# Designing a minibinder against L-rhamnose mutarotase

Target, bacterial L-rhamnose mutarotase: MQKFGQVIRLKPEHYDEYVKAHAEVWPEVLAQIKASHIQNYSIFHHDGLLFAYFEYVGHDFEGDMAAMAADPITQKWWAWMKPMQQPLPEAGEAWWQNMEQVFELN

Starting design, a 73-residue minibinder: GAEEILRRARELFREAGPKYAPLFPQFLREYREILEEGRRRGLSEEEVYRRALELYELYERALDYAAKGIMPQ

Here is the predicted structure of the unmutated complex.
Amino acid sequence: MQKFGQVIRLKPEHYDEYVKAHAEVWPEVLAQIKASHIQNYSIFHHDGLLFAYFEYVGHDFEGDMAAMAADPITQKWWAWMKPMQQPLPEAGEAWWQNMEQVFELN
Amino acid sequence: GAEEILRRARELFREAGPKYAPLFPQFLREYREILEEGRRRGLSEEEVYRRALELYELYERALDYAAKGIMPQ
């Protein structure tokens, strides 16, 4: 199992739209996330930053992410989400910045 | 034409590498469905080409996102 912690900026003018969208995520998007072997996916907001946590329990992360990205409903959802977010400078080409895990208790 | 899209898709998957090769059969099925619907409905060559191009661009983006780890949730 891999644990991911990620951070990105949410544009302040899109806060209400983003939160409302995530209260009612499209069922096909949720199904694809589960089919990609992702679990315990949470997104938190504080002071213009979004913090995501999820766990990956599959065997081929890059293959599962490619299959998720090839889902046309998921791409429509992502096309809606991307303009609301601003990647941090250190993220490079990756949209969300992966954070270093510094503590764990199972 | 639409046949050019298939050639470009073969090159796209070849360049992406063997880890993404399992997605090509899925692309090919969807591509063939576009051609079959075009014949069944009498769609113009231009409309079939546009639909095939949209499919190609979906997979181009998917492979790019996967290689970069992009998941804009």

Every structure and every binding outcome below is computed, a forecast of interface quality that no experiment has tested.

## 1. Y65A

Does Y65A make the starting design stick better to the target? No, binding is predicted to become far worse, so the starting design remains the incumbent, the best so far.

Y65 sits on the binder's helix 3, where its ring lies against the target's W78. Alanine has no ring to offer, and the model settles on no reliable placement for the altered design. The likely reason is the loss of a large aromatic surface beside a tryptophan.

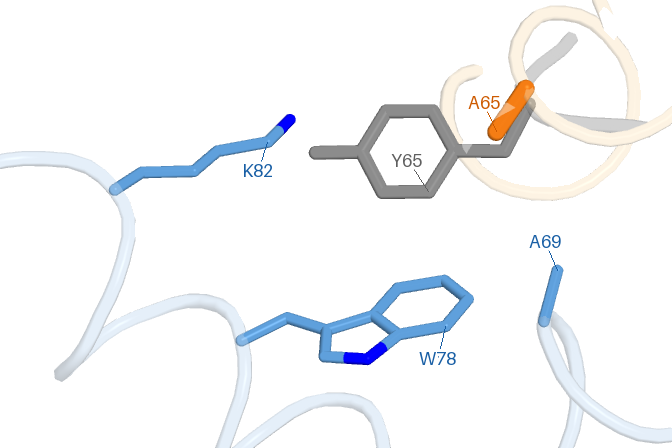
Close-up of Y65A, with the old side chain in gray, the new one in orange and the target's A69, W78 and K82 in blue. Each close-up shows one of several predicted models, with close polar atoms joined by dashes; a bond that most other predictions lack is treated as absent in the text.

## 2. Y59R/I70T

Is Y59R/I70T a gain-of-affinity pair? No, predicted affinity falls by a large margin, and the incumbent stays.

In the incumbent, Y59 on helix 3 rests against the target's A70, and I70, in the loop that follows, rests against the target's W95. The first substitution puts a positive charge beside a small nonpolar residue; the second trades a greasy side chain for a smaller, more polar one. No trustworthy pose emerges, so there are no new contacts to read, and the pair doesn't show which substitution does the harm.

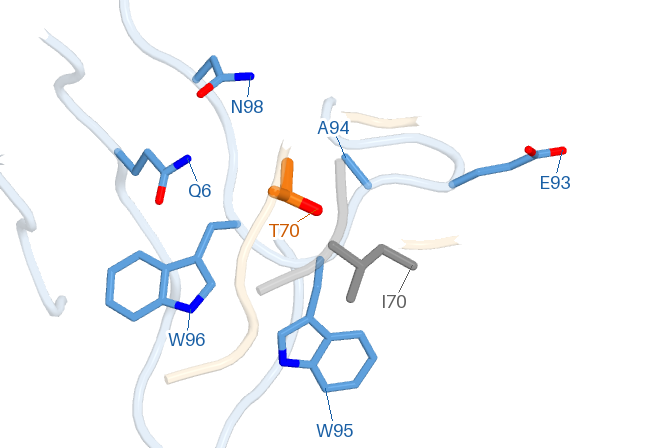
Close-up of I70T, with the old side chain in gray, the new one in orange and the target's Q6, E93, A94, W95, W96 and N98 in blue.

## 3. L58R

Judge the L58R design: does binding to the target drop? No, it is predicted to improve, and L58R is carried forward as the new incumbent.

L58, on helix 3, touches the target's P72 and Q75, and its backbone hydrogen-bonds to Q75. Arginine keeps all of that, and its side chain adds a hydrogen bond to the backbone of the target's A70. That extra polar contact probably accounts for the gain. Nearby, the backbone of the binder's Q73 swaps a hydrogen bond with the target's Q85 for one with H22.

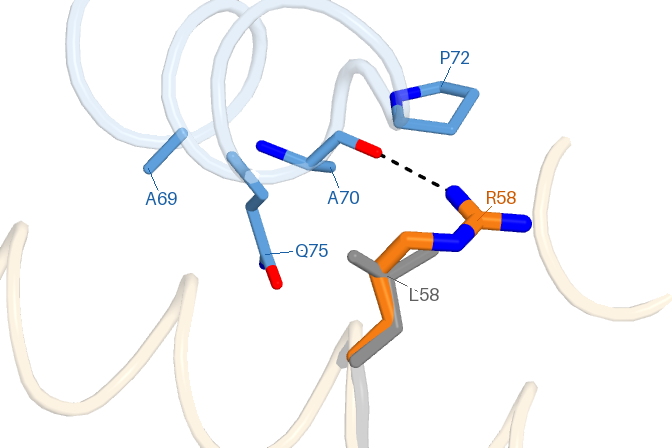
Close-up of L58R, with the old side chain in gray, the new one in orange and the target's A69, A70, P72 and Q75 in blue.

## 4. K19M

Does K19M help the binder hold the target more tightly? No, the model expects much weaker binding, and the incumbent stays.

K19 is on helix 2, where it forms a salt bridge with the target's E62. Methionine still lies against E62 but carries no charge, so the salt bridge is gone. Losing that charge pairing is the probable cause. The binder's I70 also loses its contact with the target's A94, a smaller change some distance along the chain.

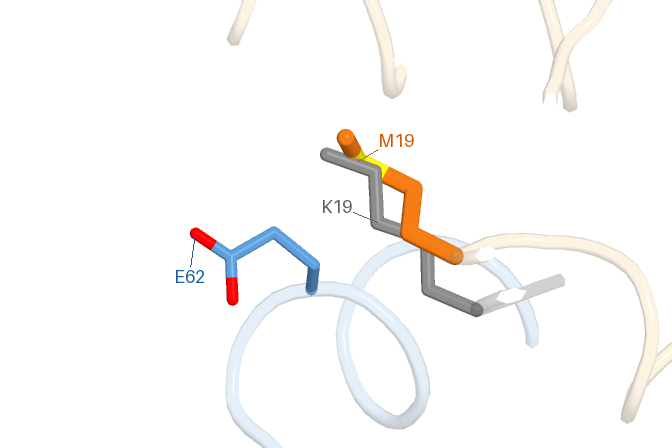
Close-up of K19M, with the old side chain in gray, the new one in orange and the target's E62 in blue.

## 5. L23W

Is L23W a gain-of-affinity substitution? No, it is predicted to cut affinity heavily, and the incumbent stays.

L23, on helix 2, nestles against two small target residues, A66 and A67. Tryptophan is far bulkier, and with it the model finds no dependable arrangement of the two proteins. A plausible reading is that the space next to these alanines suits a medium-sized greasy side chain and can't take a double ring.

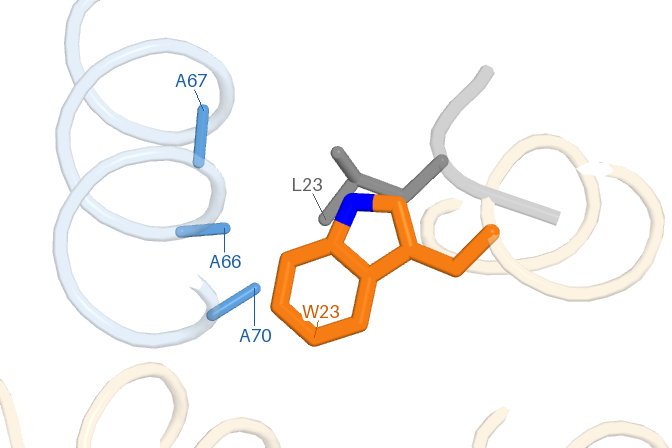
Close-up of L23W, with the old side chain in gray, the new one in orange and the target's A66, A67 and A70 in blue.

## 6. I70S

Judge the I70S design: does binding to the target drop? No, it is predicted to hold about level; with no gain to carry forward, the incumbent stays.

I70, in the loop after helix 3, leans on the target's A94 and W95. Serine is smaller and polar, and it makes only faint contact with W78, E93, A94 and W95. Elsewhere, the binder's Y65 picks up the target's A69, and the backbone of Q73 returns from H22 to Q85. The isoleucine's contacts seem to contribute little to the prediction.

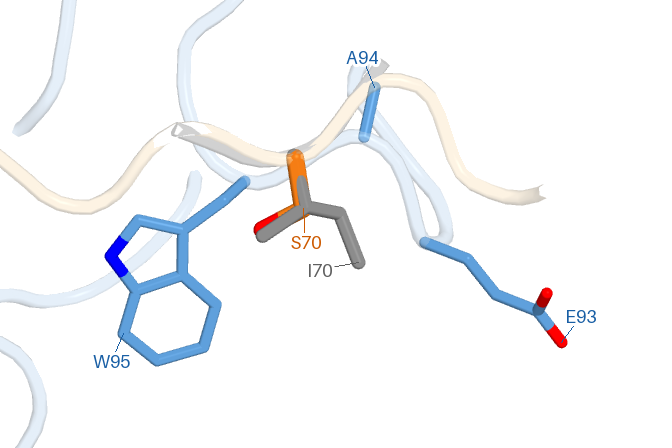
Close-up of I70S, with the old side chain in gray, the new one in orange and the target's E93, A94 and W95 in blue.

## 7. R58K

Does R58K make the binder stick better? No, predicted binding becomes far worse, and the incumbent stays.

The incumbent's R58 touches the target's P72 and Q75, while its side chain hydrogen-bonds to the backbone of A70. Lysine keeps the positive charge, yet the model no longer gives a clear pose. Charge alone, then, doesn't appear to be what makes arginine work here; its larger, flatter end group, with more ways to hydrogen-bond, may matter more.

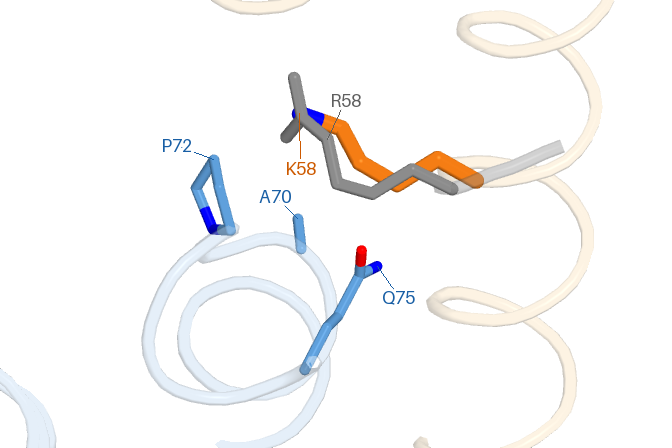
Close-up of R58K, with the old side chain in gray, the new one in orange and the target's A70, P72 and Q75 in blue.

## 8. A62S

Is A62S a gain-of-affinity substitution? No, affinity is predicted to fall sharply, and the incumbent stays.

A62, on helix 3, faces the target's A69 and A70, so small nonpolar residues meet on both sides. Serine is only slightly larger, but it brings a polar hydroxyl group. The model loses its confident placement, perhaps because that polarity fits poorly between alanines. For so small a change, the size of the effect isn't fully explained by the contacts.

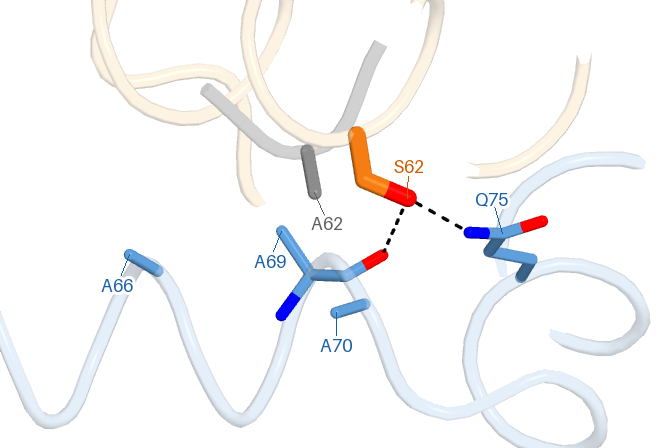
Close-up of A62S, with the old side chain in gray, the new one in orange and the target's A66, A69, A70 and Q75 in blue.

## 9. Y20S/R58Q

Judge the Y20S/R58Q design: does binding to the target drop? Yes, a large drop is predicted, and the incumbent stays.

Y20, on helix 2, covers the target's E62 and A66; R58, on helix 3, works against A70, P72 and Q75. Serine gives up most of the tyrosine's surface, and glutamine is shorter than arginine and uncharged. With no reliable pose, the new contacts can't be read, and the blame can't be divided between the two substitutions.

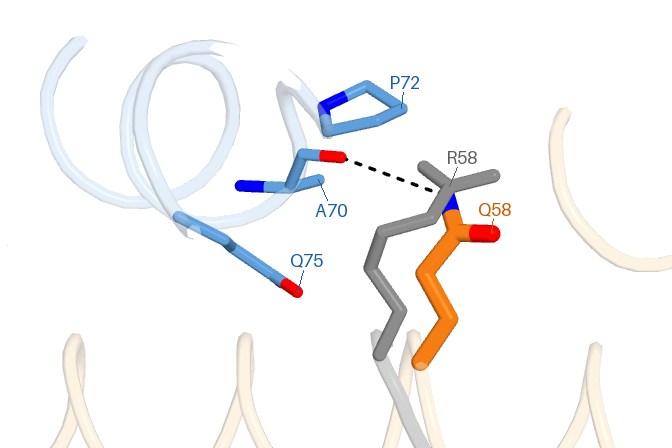
Close-up of R58Q, with the old side chain in gray, the new one in orange and the target's A70, P72 and Q75 in blue.

## 10. A66L

Does A66L improve the binder's grip on the target? No, binding is predicted to be worse, and the incumbent stays.

The binder's A66, on helix 3, meets the target's own A66. Leucine reaches more, adding the target's M65 and A69. The cost appears on helix 2: the binder's Y20 loses E62 and A66, and L23 loses A67. The larger side chain probably crowds the interface, so local gains come at the expense of neighbors.

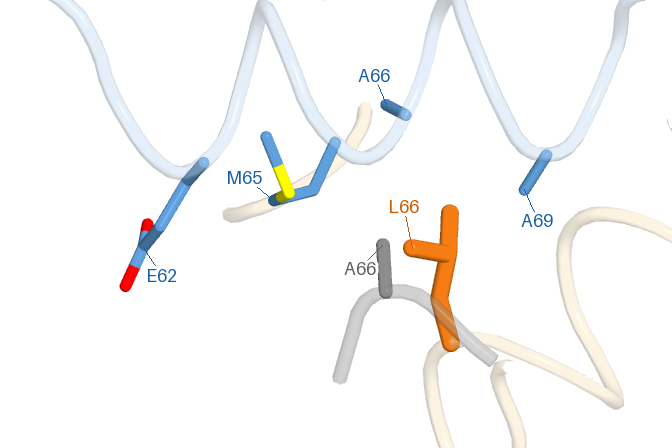
Close-up of A66L, with the old side chain in gray, the new one in orange and the target's E62, M65, A66 and A69 in blue.

## 11. R51E/Q73F

Is R51E/Q73F a gain-of-affinity pair? Yes, affinity is predicted to improve, and both substitutions are carried forward in the new incumbent.

Position 51, on helix 3, has no steady contact with the target before or after. Q73, at the binder's very end, touches the target's Y41. Phenylalanine there reaches H22, V25, V29, I33, Y41, I43 and W77, a largely greasy and aromatic group. Burying a nonpolar ring among them is the likelier source of the gain, though R51E was not tested apart.

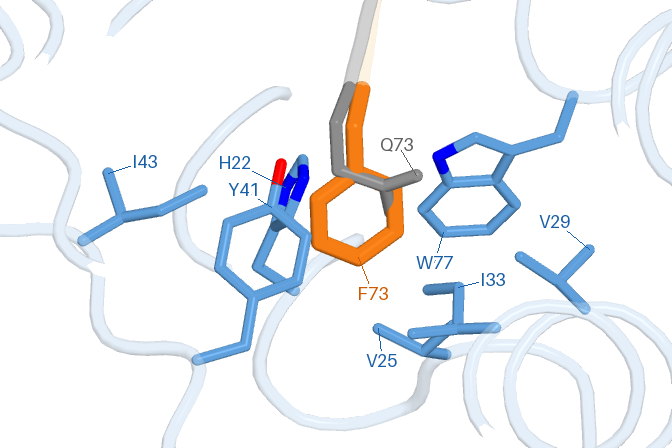
Close-up of Q73F, with the old side chain in gray, the new one in orange and the target's H22, V25, V29, I33, Y41, I43 and W77 in blue.

## 12. Y20K/M71K

Judge the Y20K/M71K design: does binding to the target drop? Yes, it is predicted to drop, and the incumbent stays.

On helix 2, K20 still touches the target's A66 but loses Y20's contact with E62. In the loop, K71 keeps M71's neighbors M65, M68 and W78, adds F54, and retains the backbone hydrogen bond to W96. The contact count therefore doesn't explain the result. Placing a charge among mostly nonpolar residues may carry a cost, but the two substitutions remain entangled.

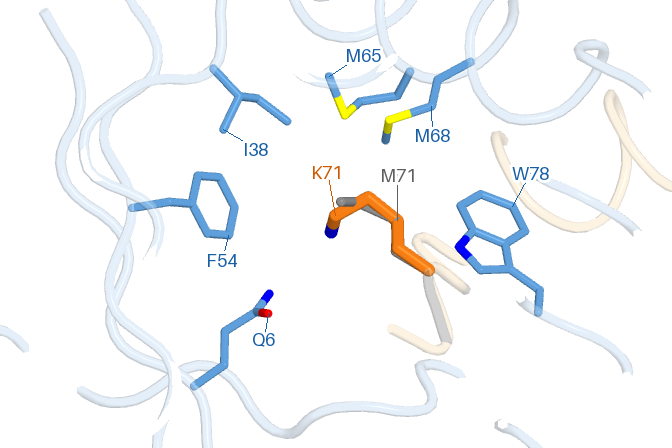
Close-up of M71K, with the old side chain in gray, the new one in orange and the target's Q6, I38, F54, M65, M68 and W78 in blue.

## 13. Q26R/R58L

Does Q26R/R58L make the binder stick better? Yes, predicted binding improves, and the pair is carried forward as the new incumbent.

Q26, on helix 2, only grazes the target's A67 and A70. Arginine rests on A70, and its side chain hydrogen-bonds to the backbones of both. Position 58 returns to leucine, giving up its own side-chain bond to A70 while keeping A70, P72 and Q75 as neighbors. R26 may make up for the polar contact lost at 58, but neither substitution was tried alone here.

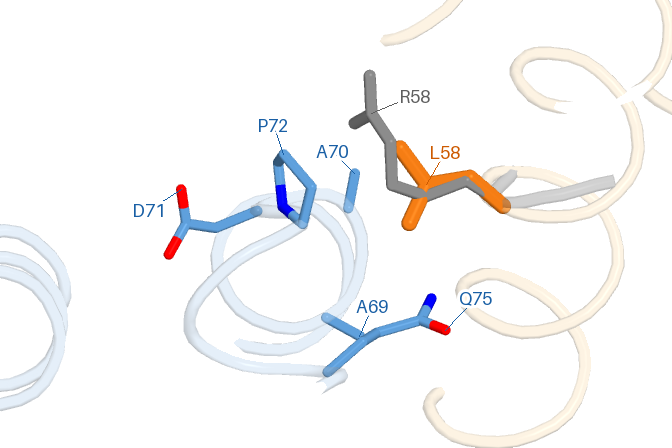
Close-up of R58L, with the old side chain in gray, the new one in orange and the target's A69, A70, D71, P72 and Q75 in blue.

## 14. A66E/P72A

Is A66E/P72A a gain-of-affinity pair? No, affinity is predicted to fall a long way, and the incumbent stays.

On helix 3, E66 touches the target's M65, A66 and A69, where the binder's alanine met only A66. In the loop, A72 keeps the target's W78 and K82 but loses W95. On helix 2, Y20 again lets go of E62 and A66, and L23 of A67. A bulky, charged side chain beside nonpolar residues is a reasonable suspect, though P72A may share the blame.

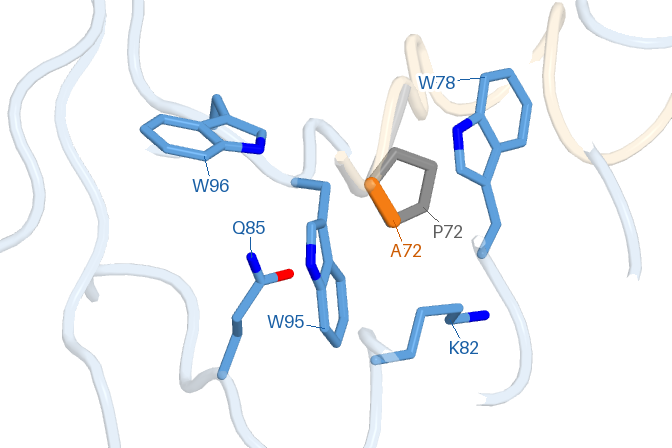
Close-up of P72A, with the old side chain in gray, the new one in orange and the target's W78, K82, Q85, W95 and W96 in blue.

## 15. K68T/M71Y

Judge the K68T/M71Y design: does binding to the target drop? Yes, it is expected to weaken, and the incumbent stays.

K68, at the end of helix 3, lies against the target's E93; threonine, shorter and uncharged, scarcely reaches it. Y71 holds W78 and gains M65, but loses Y41, F54 and M68. Its backbone bond to W96 survives. Tyrosine's rigid ring may suit this spot less well than flexible methionine, but the pair leaves that open.

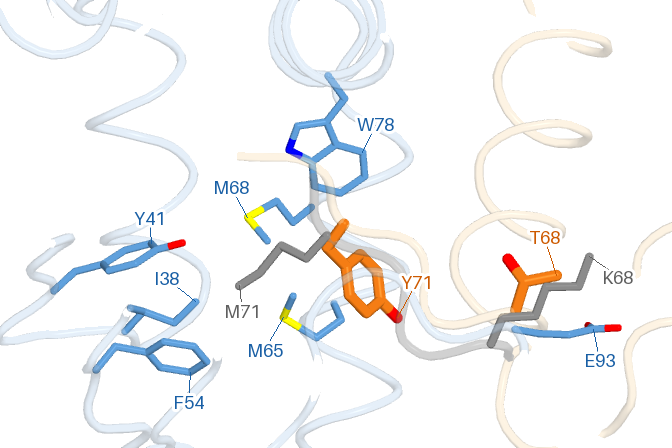
Close-up of M71Y and K68T, with the old side chains in gray, the new ones in orange and the target's I38, Y41, F54, M65, M68, W78 and E93 in blue.

## 16. A62L/Y65F

Does A62L/Y65F make the binder stick better? No, binding is predicted to be far worse, and the incumbent stays.

Both positions are on helix 3: A62 against the target's A69 and A70, Y65 against W78. Leucine adds bulk at the first, while phenylalanine keeps the ring at the second and drops only the hydroxyl group. The model reaches no confident pose. Crowding by leucine is a fair guess, but nothing here separates the two.

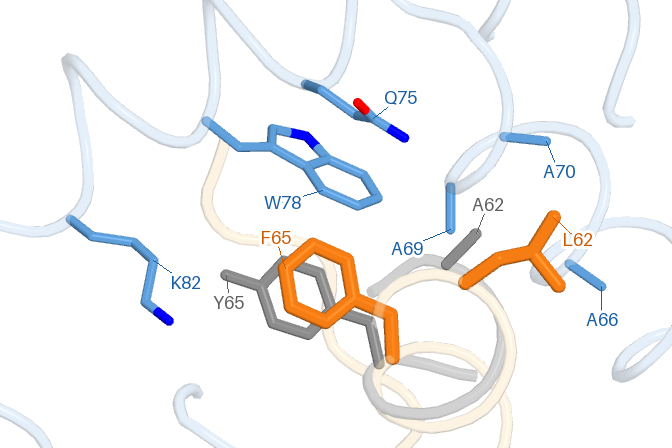
Close-up of A62L and Y65F, with the old side chains in gray, the new ones in orange and the target's A66, A69, A70, Q75, W78 and K82 in blue.

## 17. L58H/Y65Q

Is L58H/Y65Q a gain-of-affinity pair? No, predicted affinity drops steeply, and the incumbent stays.

H58 gains a side-chain hydrogen bond to the backbone of the target's A70 but loses both its packing and its backbone bond with Q75. Q65 still touches W78 and hydrogen-bonds to Q75. Meanwhile the binder's R61 loses Q75 altogether, and R26 loses its bond to A67's backbone. New polar contacts apparently don't repay the lost ones, and the two substitutions can't be judged separately.

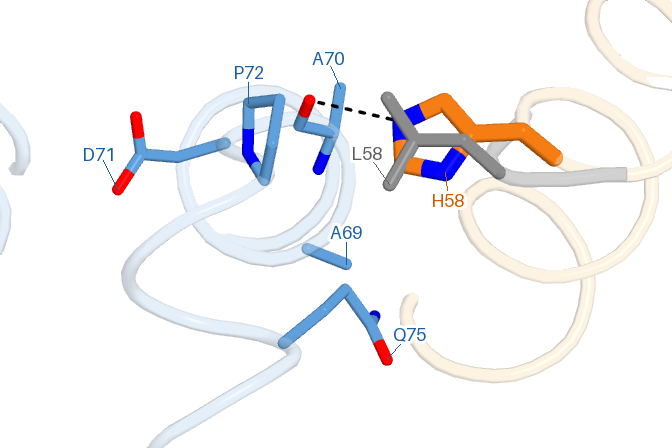
Close-up of L58H, with the old side chain in gray, the new one in orange and the target's A69, A70, D71, P72 and Q75 in blue.

## The best design

The overall best is the design that Q26R/R58L produced. It differs from the start by Q26R, R51E and Q73F, with position 58 back to leucine, and it is predicted to bind far better than the start.

Final design: GAEEILRRARELFREAGPKYAPLFPRFLREYREILEEGRRRGLSEEEVYREALELYELYERALDYAAKGIMPF

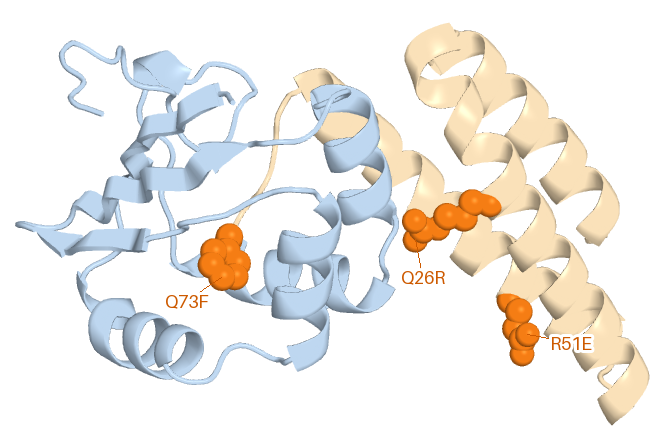
The whole final complex, with the target in pale blue, the binder in pale orange and the side chains that differ from the start as orange spheres.

## What this target wants from a binder

The predictions favor a binder whose helices 2 and 3 lie snugly against the target's alanine-rich stretch, A66 to A70, and whose final loop reaches into greasy and aromatic surroundings.

Against the alanines, size matters. Binder positions 62 and 66 favor alanine: serine at 62 and leucine at 66 each hurt alone, and larger side chains there also fail in pairs. Position 23 favors leucine over tryptophan. Position 65 favors tyrosine against W78; alanine alone is costly, while phenylalanine and glutamine were tried only in losing pairs.

Polar contacts help where they have a partner. Position 19 favors lysine, close to E62. Arginine at 26 looks useful for reaching the backbones of A67 and A70, though it arrived together with leucine at 58. Position 58 depends on its surroundings: arginine improves on leucine in the starting design, leucine does well alongside R26, and lysine is a poor stand-in for arginine.

At the binder's end, position 73 favors a phenylalanine filling the pocket around V25, V29, I33 and W77, with the caveat that R51E came with it. Position 71 seems best left as methionine, since lysine and tyrosine both appear in weaker pairs. Position 70 is more forgiving, as serine costs almost nothing.

What to avoid, then, is bulk or stray polarity against the alanines, loss of the ring facing W78, and loss of the charge facing E62. A new contact is worth having only if its neighbors keep theirs.